The target is an Nmd3 N-terminal domain-containing protein from candidate division NC10.

Target sequence: MLPAKARFVRRDKALPSTSPLPDPKPSRDPAICSTCQAVWRKGNWSVDPAIRREVMRWNTPTPAICPACRSTKEGTPTGILYLMGSFLEKNRGEILNLLRNAERAAAAKNPMERIIRIEEDSRYPLVVETTSEKLARRLGRAVSKACGGTLDIRFSREDKLVRVYWRRDAAGRAA

Starting nanobody binder, numbered sequentially along the chain: QVQLQESGGGLVQAGGSLRLSCAASGNIFSDNIMGWYRQAPGKEREFVAAINPFGSPDYADSVKGRFTISRDNAKNTVYLQMNSLKPEDTAVYYCASNVRYYWGQGTQVTVSS

In silico complex, binder last:
């Protein structure tokens, strides 16, 4: 286990990647993600069990890695949510639950929308990386709606990266 | 290549002041929350202060009113002005970017009674 605050120096290309290569498509249809078992068929990824059963029954799907699992493994977010404020410290568990519930709802509509990384120990400020710009916005809005506070959104066209900044202090100040 | 470099630590008497600086590369600094953390001997690293790109700061309760975090976005530099220093502020102070957990090497602050 790394020390909680081990020193790292990243020498890789800039944190925000420029536009990734075209969304990686499996070389064959159908395919199945070896990590999460999402199925590629007819130009779409799906986690629907009925579709997976049909593919497995009638085909021999080629192993692949879906875009969400690849982004997770490579650490290449397109959305980042930053959470600050003393309200976070007093309500971390509730906020983490809100984030997971919002992720689950988003993933039901598009299974490639996922949280890549979320700091779950006592680290502060809290940073949440996502596979999708839309998911980062959704997460920030869900926390703001449930918990108040302020929400700021910044989009970088060069990086195709959305940064969402949420803040609330618990000491009776909403702003 | 060094991406975060702290400076400005030293020995100071209780009640004194120090100003820490942290120069960062633009890809670590720009649009990120920058912060200061500290670690005293035998203790876990703890949060001291953070500042978002819009200039909104946050502080640990133990330093509120005594420390001020600020940033100069043109110079990719974050500062920590530490006033009314106490012996319990003695620690190695680390600058950090909250994306990808980049940390500096740390600068020692020692406050003598």
């Amino acid at each position: 286990m790394l020390p909680a605050k081990a020193r790292f120096v990243r020498r890789d290309k800039a944190l925000p990647s420029t536009s990734p290569l075209p969304d990686p498509k499996p070389s064959r249809d159908p395919a199945i993600c070896s990590t999460c078992q999402a199925v590629w068929r007819k130009g779409n990824w799906s986690v629907d069990p009925a579709i997976r059963r049909e593919v497995m029954r009638w085909n021999t799907p080629t192993p692949a890695i879906c875009p969400a699992c690849r982004s997770t493994k490579e650490g290449t977010p397109t959305g980042i949510l930053y959470l600050m404020g003393s309200f976070l410290e007093k309500n971390r568990g509730e906020i983490l639950n809100l984030l997971r519930n919002a992720e689950r709802a988003a993933a039901a509509k598009n299974p490639m929308e996922r949280i890549i990384r979320i700091e779950e120990d006592s680290r502060y400020p809290l940073v949440v990386e996502t596979t999708s710009e839309k998911l980062a916005r959704r997460l920030g809005r869900a926390v703001s709606k449930a918990c108040g506070g302020t929400l700021d959104i910044r989009f970088s066209r060069e990086d195709k990266l959305v940064r969402v900044y949420w803040r609330r202090d618990a000491a009776g100040r909403a702003a | 290549q060094v991406q975060l470099q702290e400076s400005g630590g030293g020995l100071v008497q209780a009640g004194g002041s120090l100003r820490l600086s942290c120069a960062a590369s633009g890809n670590i600094f720009s649009d990120n929350i920058m912060g200061w953390y500290r670690q005293a001997p035998g203790k876990e690293r703890e949060f001291v202060a953070a500042i978002n790109p819009f200039g909104s700061p946050d502080y640990a309760d133990s330093v509120k009113g005594r420390f001020t975090i600020s940033r100069d976005n043109a110079k990719n530099t974050v500062y920590l002005q530490m006033n009314s220093l106490k012996p319990e502020d003695t620690a190695v102070y680390y600058c950090a970017s909250n994306v990808r957990y980049y940390w500096g090497q740390g600068t020692q602050v020692t406050v003598s009674s």

All structures and binding effects here come from computational prediction, and none has been measured.

## Mutant 1

The binder gets tyrosine in place of Asn27 and tryptophan in place of Asp31. Asn27 has no steady partner, while Asp31 forms salt bridges with target Arg154 and Arg163 and a backbone hydrogen bond to Tyr165. The pair is predicted to be severely damaging, and no reliable binding mode emerges. Disturbing position 31 is the likelier cause, though neither replacement is tested alone.

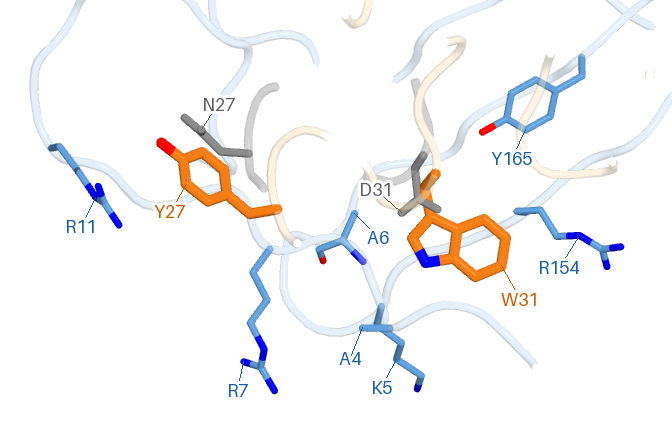
Binder Trp31 and Tyr27 with target Arg7, Arg154 and Tyr165, showing old side chains in gray, new ones in orange and target residues in blue. Only one of the repeated predictions is pictured each time, with dashes for its possible hydrogen bonds; a bond that most other predictions lack is treated as absent in the text.

## Mutant 2

Isoleucine goes in place of the salt-bridging Asp31, and glycine in place of Arg100, which has no consistent target contact. The modelled interaction gets much weaker. With no dependable pose, the loss cannot be traced to either replacement.

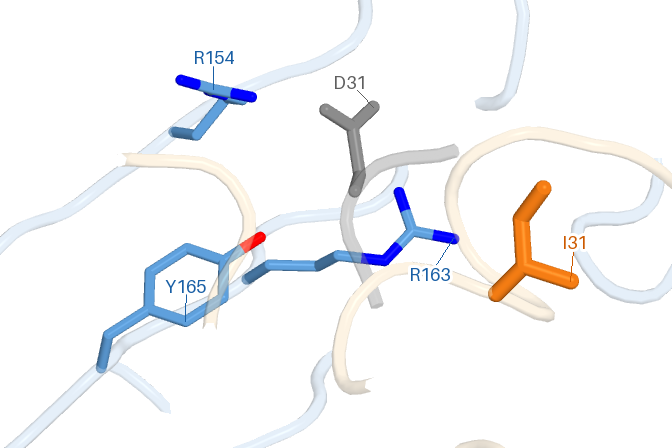
Isoleucine in place of Asp31, overlaid on the parent pose with target Arg154, Arg163 and Tyr165.

## Mutant 3

This mutant has tyrosine in place of Phe54, glutamate in place of Asp58 and arginine in place of Tyr101. Phe54 rests against target Asp152, Arg154 and Tyr165; Asp58 bonds to target Tyr124 and Arg167; Tyr101 lies along target Arg117, Glu119 and Arg123. The combination is computed to be highly unfavorable. The binder's placement becomes uncertain, so contacts cannot identify the culprit.

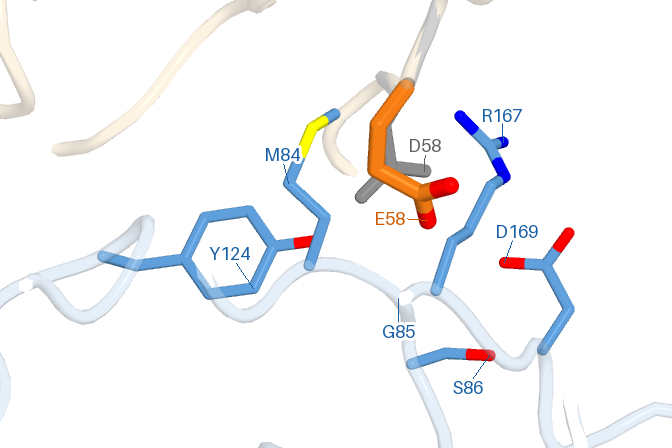
Glutamate in place of Asp58, overlaid on the parent pose with target Tyr124, Arg167 and Asp169.

## Mutant 4

The replacements are leucine in place of Ser30, lysine in place of Ala50 and alanine in place of Pro53. Ser30 has no regular partner, Ala50 meets target Pro125, and Pro53 sits against target Tyr165. By the score, this mutant is far inferior, and it has no convincing pose. One possibility is that a long, charged lysine cannot fit alanine's small nonpolar contact.

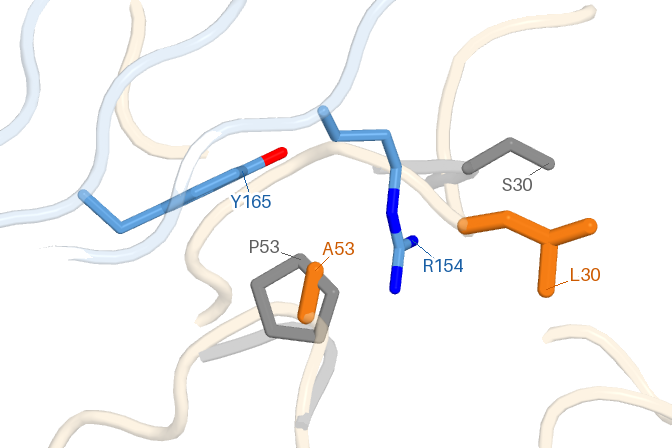
The new Ala53 and Leu30, overlaid on the parent pose with target Arg154 and Tyr165.

## Mutant 5

Threonine in place of Ser56, which grazes target Met84 and Arg167, accompanies glutamate in place of Asp58, the partner of target Tyr124 and Arg167. Together they are predicted to destabilize the complex greatly, leaving its geometry unresolved. Glu58 is shared with mutant 3 and might bring its charge closer to target Asp169, but it is never isolated.

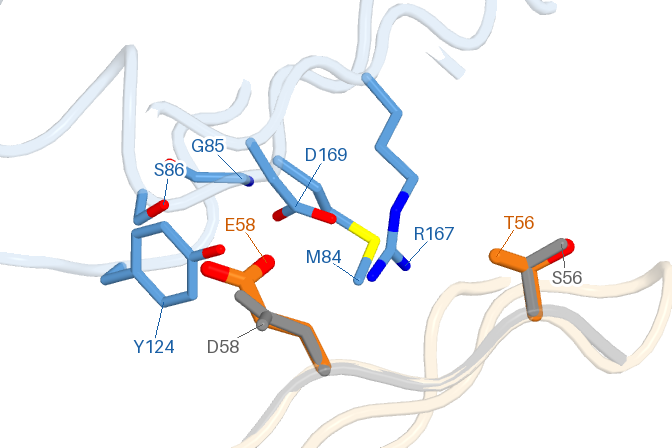
The new Glu58 and Thr56, overlaid on the parent pose with target Met84, Tyr124, Arg167 and Asp169.

## Mutant 6

Here the binder has methionine in place of Pro53, tryptophan in place of Phe54 and serine in place of the unengaged Arg100. Pro53 and Phe54 both lean on target Tyr165. The modelled interaction becomes far weaker, with no trustworthy pose. Enlarging both residues while removing proline's rigidity may spoil the fit of CDR2.

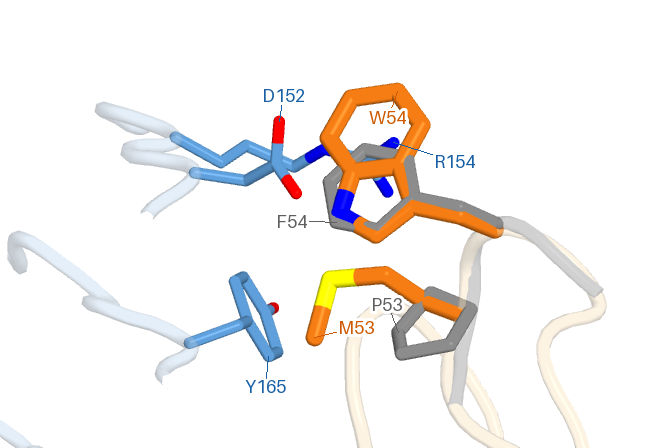
The new Trp54 and Met53, overlaid on the parent pose with target Asp152, Arg154 and Tyr165.

## Mutant 7

Asparagine goes in place of both Ile28 and Asp31, and aspartate in place of Asn52. Ile28 has no steady contact, Asp31 pairs with target Arg154 and Arg163, and Asn52 brushes target Met84. The set is predicted to be advantageous and becomes the parent sequence.

In a shifted pose, Asn28 hydrogen-bonds to target Ser156 and Asp159. Asn31 hydrogen-bonds to target Arg154 and retains contact with Arg163 and Tyr165, so a charge at 31 appears dispensable. Asp52 settles against target Met84 and forms a salt bridge with Arg167. These polar gains plausibly outweigh the lost bonds, including that from Asn32 to target Tyr82.

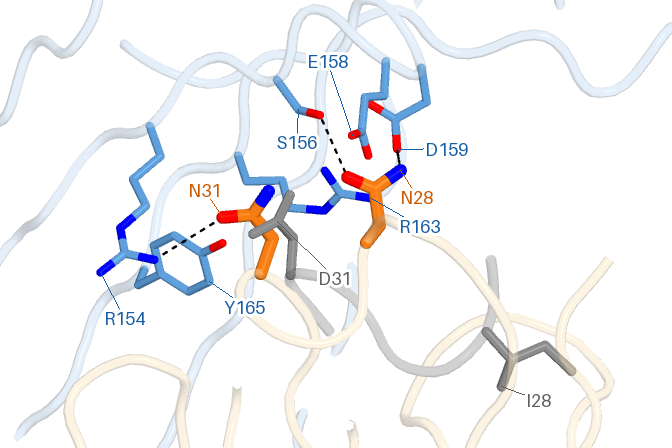
The new Asn31 and Asn28 with target Arg154, Ser156, Asp159 and Arg163.

## Mutant 8

This mutant puts glycine in place of Ser30 and Asp58, and serine in place of Arg100. Ser30 skims target Arg154, Asp58 holds target Tyr124 and Arg167, and Arg100 now forms salt bridges with target Glu119 and Glu129. The result is computed to be unfavorable. The pose moves and the new residues make only glancing contacts, suggesting that the lost salt bridges and packing matter.

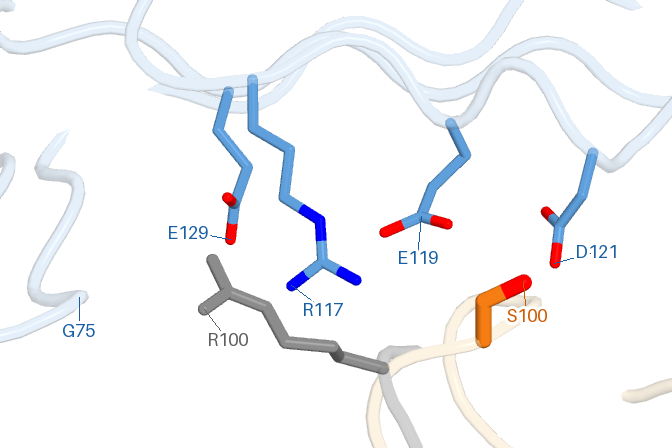
Serine in place of Arg100, with target Arg117, Glu119, Asp121 and Glu129.

## Mutant 9

Next come tyrosine in place of Pro57, tryptophan in place of Asp58 and asparagine in place of Arg100. Pro57 hardly reaches target Arg167, whereas Asp58 pairs with it and Arg100 with the target glutamates. This is predicted to be very damaging, and no clear binding mode remains. Crowding from adjacent aromatics or the loss of Arg100's charge could contribute.

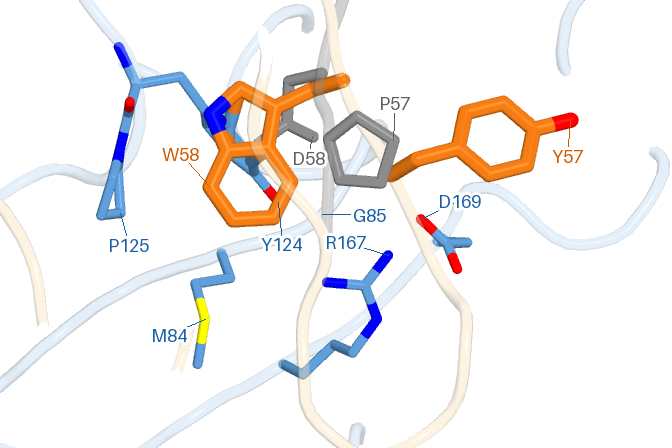
The new Trp58 and Tyr57 with target Met84, Tyr124 and Arg167.

## Mutant 10

The binder takes alanine in place of Ile33 and isoleucine in place of Phe54. Ile33 nestles among target Tyr82, Met84 and Pro125, while Phe54 covers target Asp152, Arg154 and Tyr165. The modelled interaction weakens sharply, and the pose is uncertain. Both side chains shrink, probably leaving their patches poorly covered.

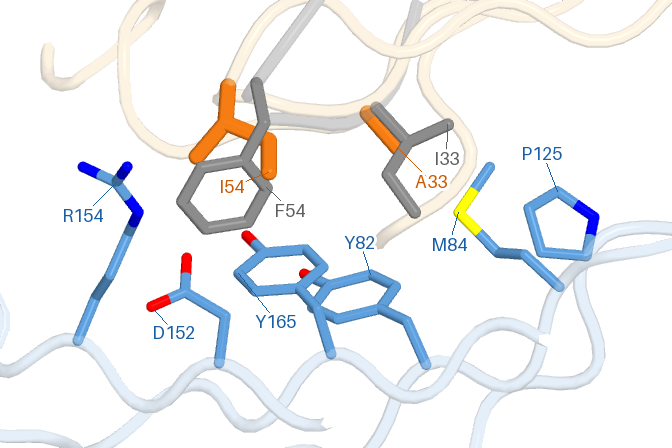
The new Ile54 and Ala33 with target Tyr82, Met84, Arg154 and Tyr165.

## Mutant 11

Threonine in place of Ser30, which lightly touches target Arg154, comes with tyrosine in place of Ile33, at the target's hydrophobic patch around Met84. The mutant is far inferior by the score and cannot be placed reliably. A tyrosine ring may be too large for the space isoleucine fills.

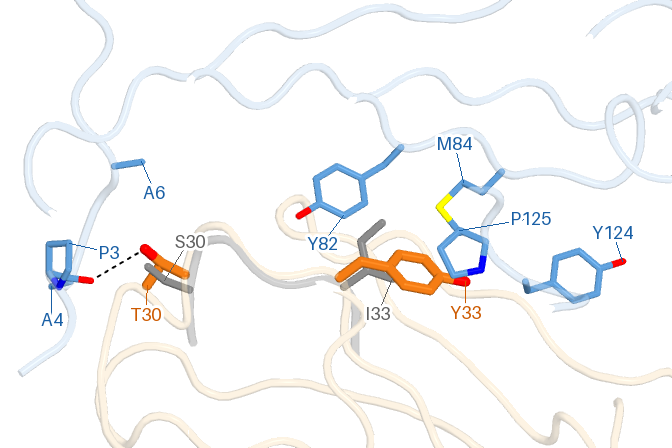
The new Tyr33 and Thr30 with target Tyr82, Met84, Tyr124 and Pro125.

## Mutant 12

Glutamate goes in place of Asn32, which just reaches target Arg163, and valine in place of Ser56, which lies against target Arg167 with a backbone hydrogen bond. The pair is predicted to stabilize the complex, and both join the parent sequence. Glu32 forms a salt bridge with target Arg163, while Val56 preserves serine's contacts. The added charge pair is the visible gain, although valine may also help.

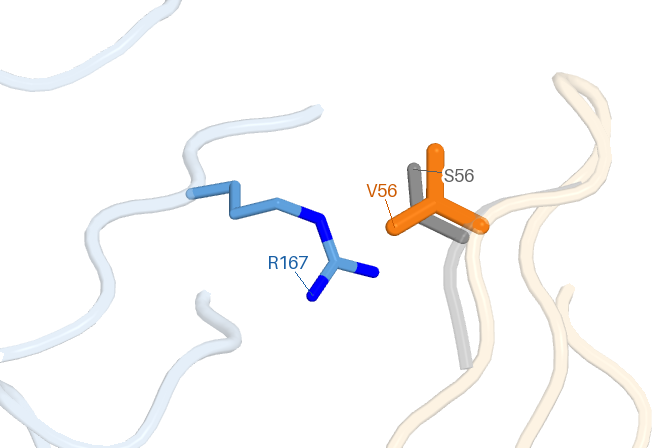
Valine in place of Ser56, with target Arg167.

## Mutant 13

CDR3 receives tryptophan in place of Val99 and arginine in place of Tyr101. Val99 touches target Pro125 and Val127, and Tyr101 now hydrogen-bonds to target Glu129. The modelled interaction gets stronger, and both replacements are carried forward.

As the pose shifts, Trp99 spreads over target Pro77, Ile80, Tyr82 and Leu161 and hydrogen-bonds to Glu129. Arg101 forms a salt bridge with target Glu119 and hydrogen-bonds to Ser122 and the Pro125 backbone. Glu32 trades target Arg163 for Tyr82. A broad indole and a cation seem well suited to this nonpolar surface with acidic neighbors. Arg101 also appears in mutant 3, so that loss probably reflects its companions or the earlier parent sequence.

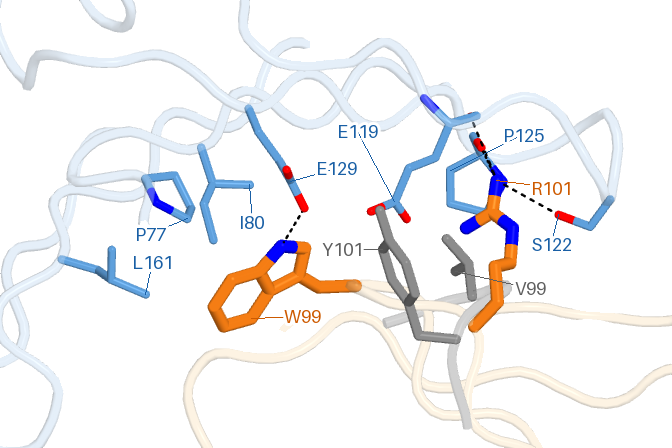
The new Trp99 and Arg101 with target Ile80, Glu119, Glu129 and Leu161, with the previous binder overlaid on the new pose.

## Mutant 14

This mutant has tyrosine in place of Asn31, which contacts target Arg154, Arg163 and Tyr165, and leucine in place of Asp58, which bonds to target Tyr124 and Arg167. The pair is predicted to be tolerated, with no clear gain, so the parent sequence stays.

Tyr31 lies against target Arg154, Ser156 and Arg163 and keeps the backbone bond to Tyr165. Leu58 rests on target Met84, Gly85 and Tyr124. Packing may compensate for lost polar bonds, helped by Glu32 regaining target Arg163. Bulk at 31 is therefore unlikely to explain mutant 1 by itself.

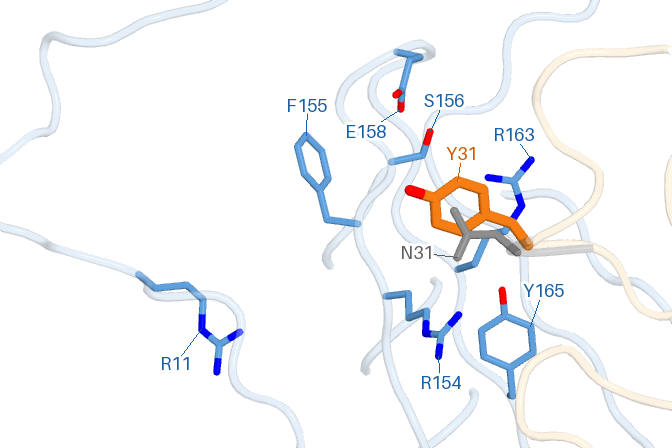
Tyrosine in place of Asn31, with target Arg154, Ser156, Arg163 and Tyr165.

## Mutant 15

Glutamate in place of Ser30 is combined with isoleucine in place of Phe54. Ser30 now makes a backbone hydrogen bond to target Arg154, and Phe54 contacts target Arg7, Asp152, Arg154 and Tyr165. The combination is computed to be unfavorable. Both new residues merely brush target Arg154, and Asn31 loses its hydrogen bond there. As in mutant 10, branched isoleucine seems a poor substitute for a flat ring.

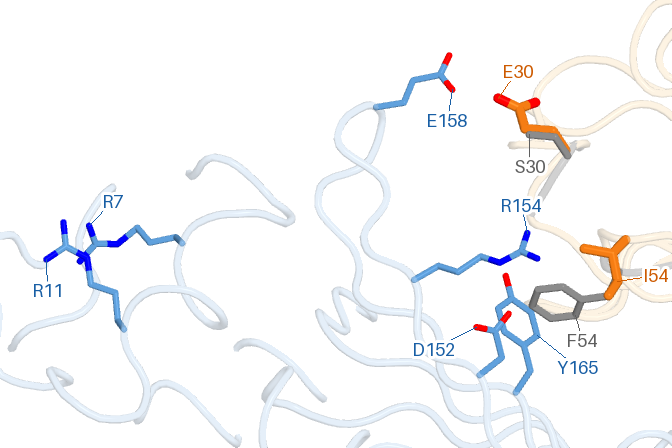
The new Ile54 and Glu30 with target Arg7, Asp152, Arg154 and Tyr165.

## Mutant 16

Leucine goes in place of Ile33, which touches target Tyr82, Met84, Pro125 and Tyr165, and valine in place of Arg101, which bonds to target Glu119, Ser122 and Pro125. By the score, the mutant is inferior. Leu33 no longer reaches target Tyr165, and Val101 only grazes target Glu119 and Arg123. Losing arginine's polar network is a likely cause, though the shape change at 33 may add to it.

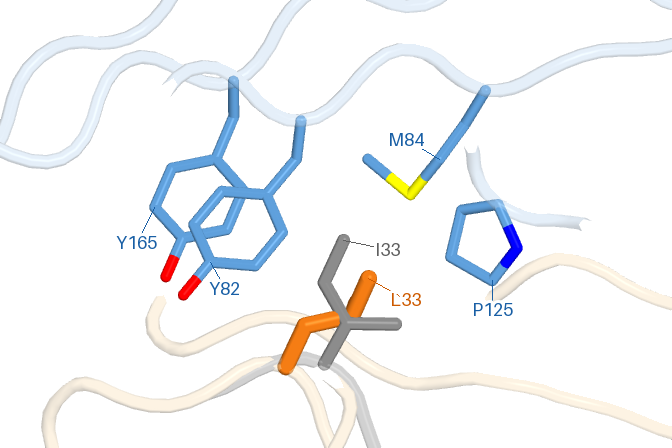
Leucine in place of Ile33, with target Tyr82, Met84, Pro125 and Tyr165.

## What the predictions favor

The best design is mutant 13, far superior to the start by the score, with a confidently predicted interface. It carries Asn28, Asn31, Glu32, Asp52, Val56, Trp99 and Arg101.

Final sequence: QVQLQESGGGLVQAGGSLRLSCAASGNNFSNEIMGWYRQAPGKEREFVAAIDPFGVPDYADSVKGRFTISRDNAKNTVYLQMNSLKPEDTAVYYCASNWRRYWGQGTQVTVSS

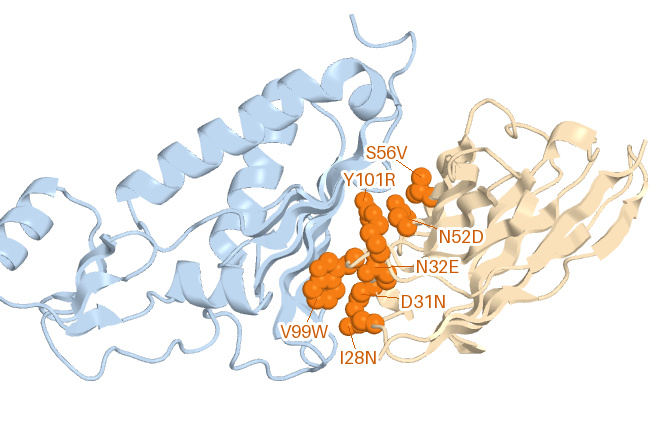
The final complex, with the target pale blue, the binder pale orange and side chains that differ from the start as orange spheres.

The predictions favor close nonpolar packing: binder Ile33 against target Tyr82, Met84 and Pro125, binder Pro53 and Phe54 against target Tyr165, and binder Trp99 over target Ile80 and Leu161. The binder's framework residues Tyr37 and Phe47 add contacts at target Tyr124.

Around that core, they favor complementary polar groups: Asn28 facing target Ser156 and Asp159, Glu32 near target Tyr82 and Arg163, Asp52 opposite target Arg167, and arginines at 100 and 101 facing target Glu129 and Glu119. Positions 31 and 58 have some latitude, accepting tyrosine and leucine together.

Because replacements always come in groups, the things to avoid are inferences: reshaping Ile33 or Phe54, replacing Pro53, putting lysine at 50, using glutamate, glycine or tryptophan at 58, and removing the CDR3 arginines once they engage the target's acidic residues.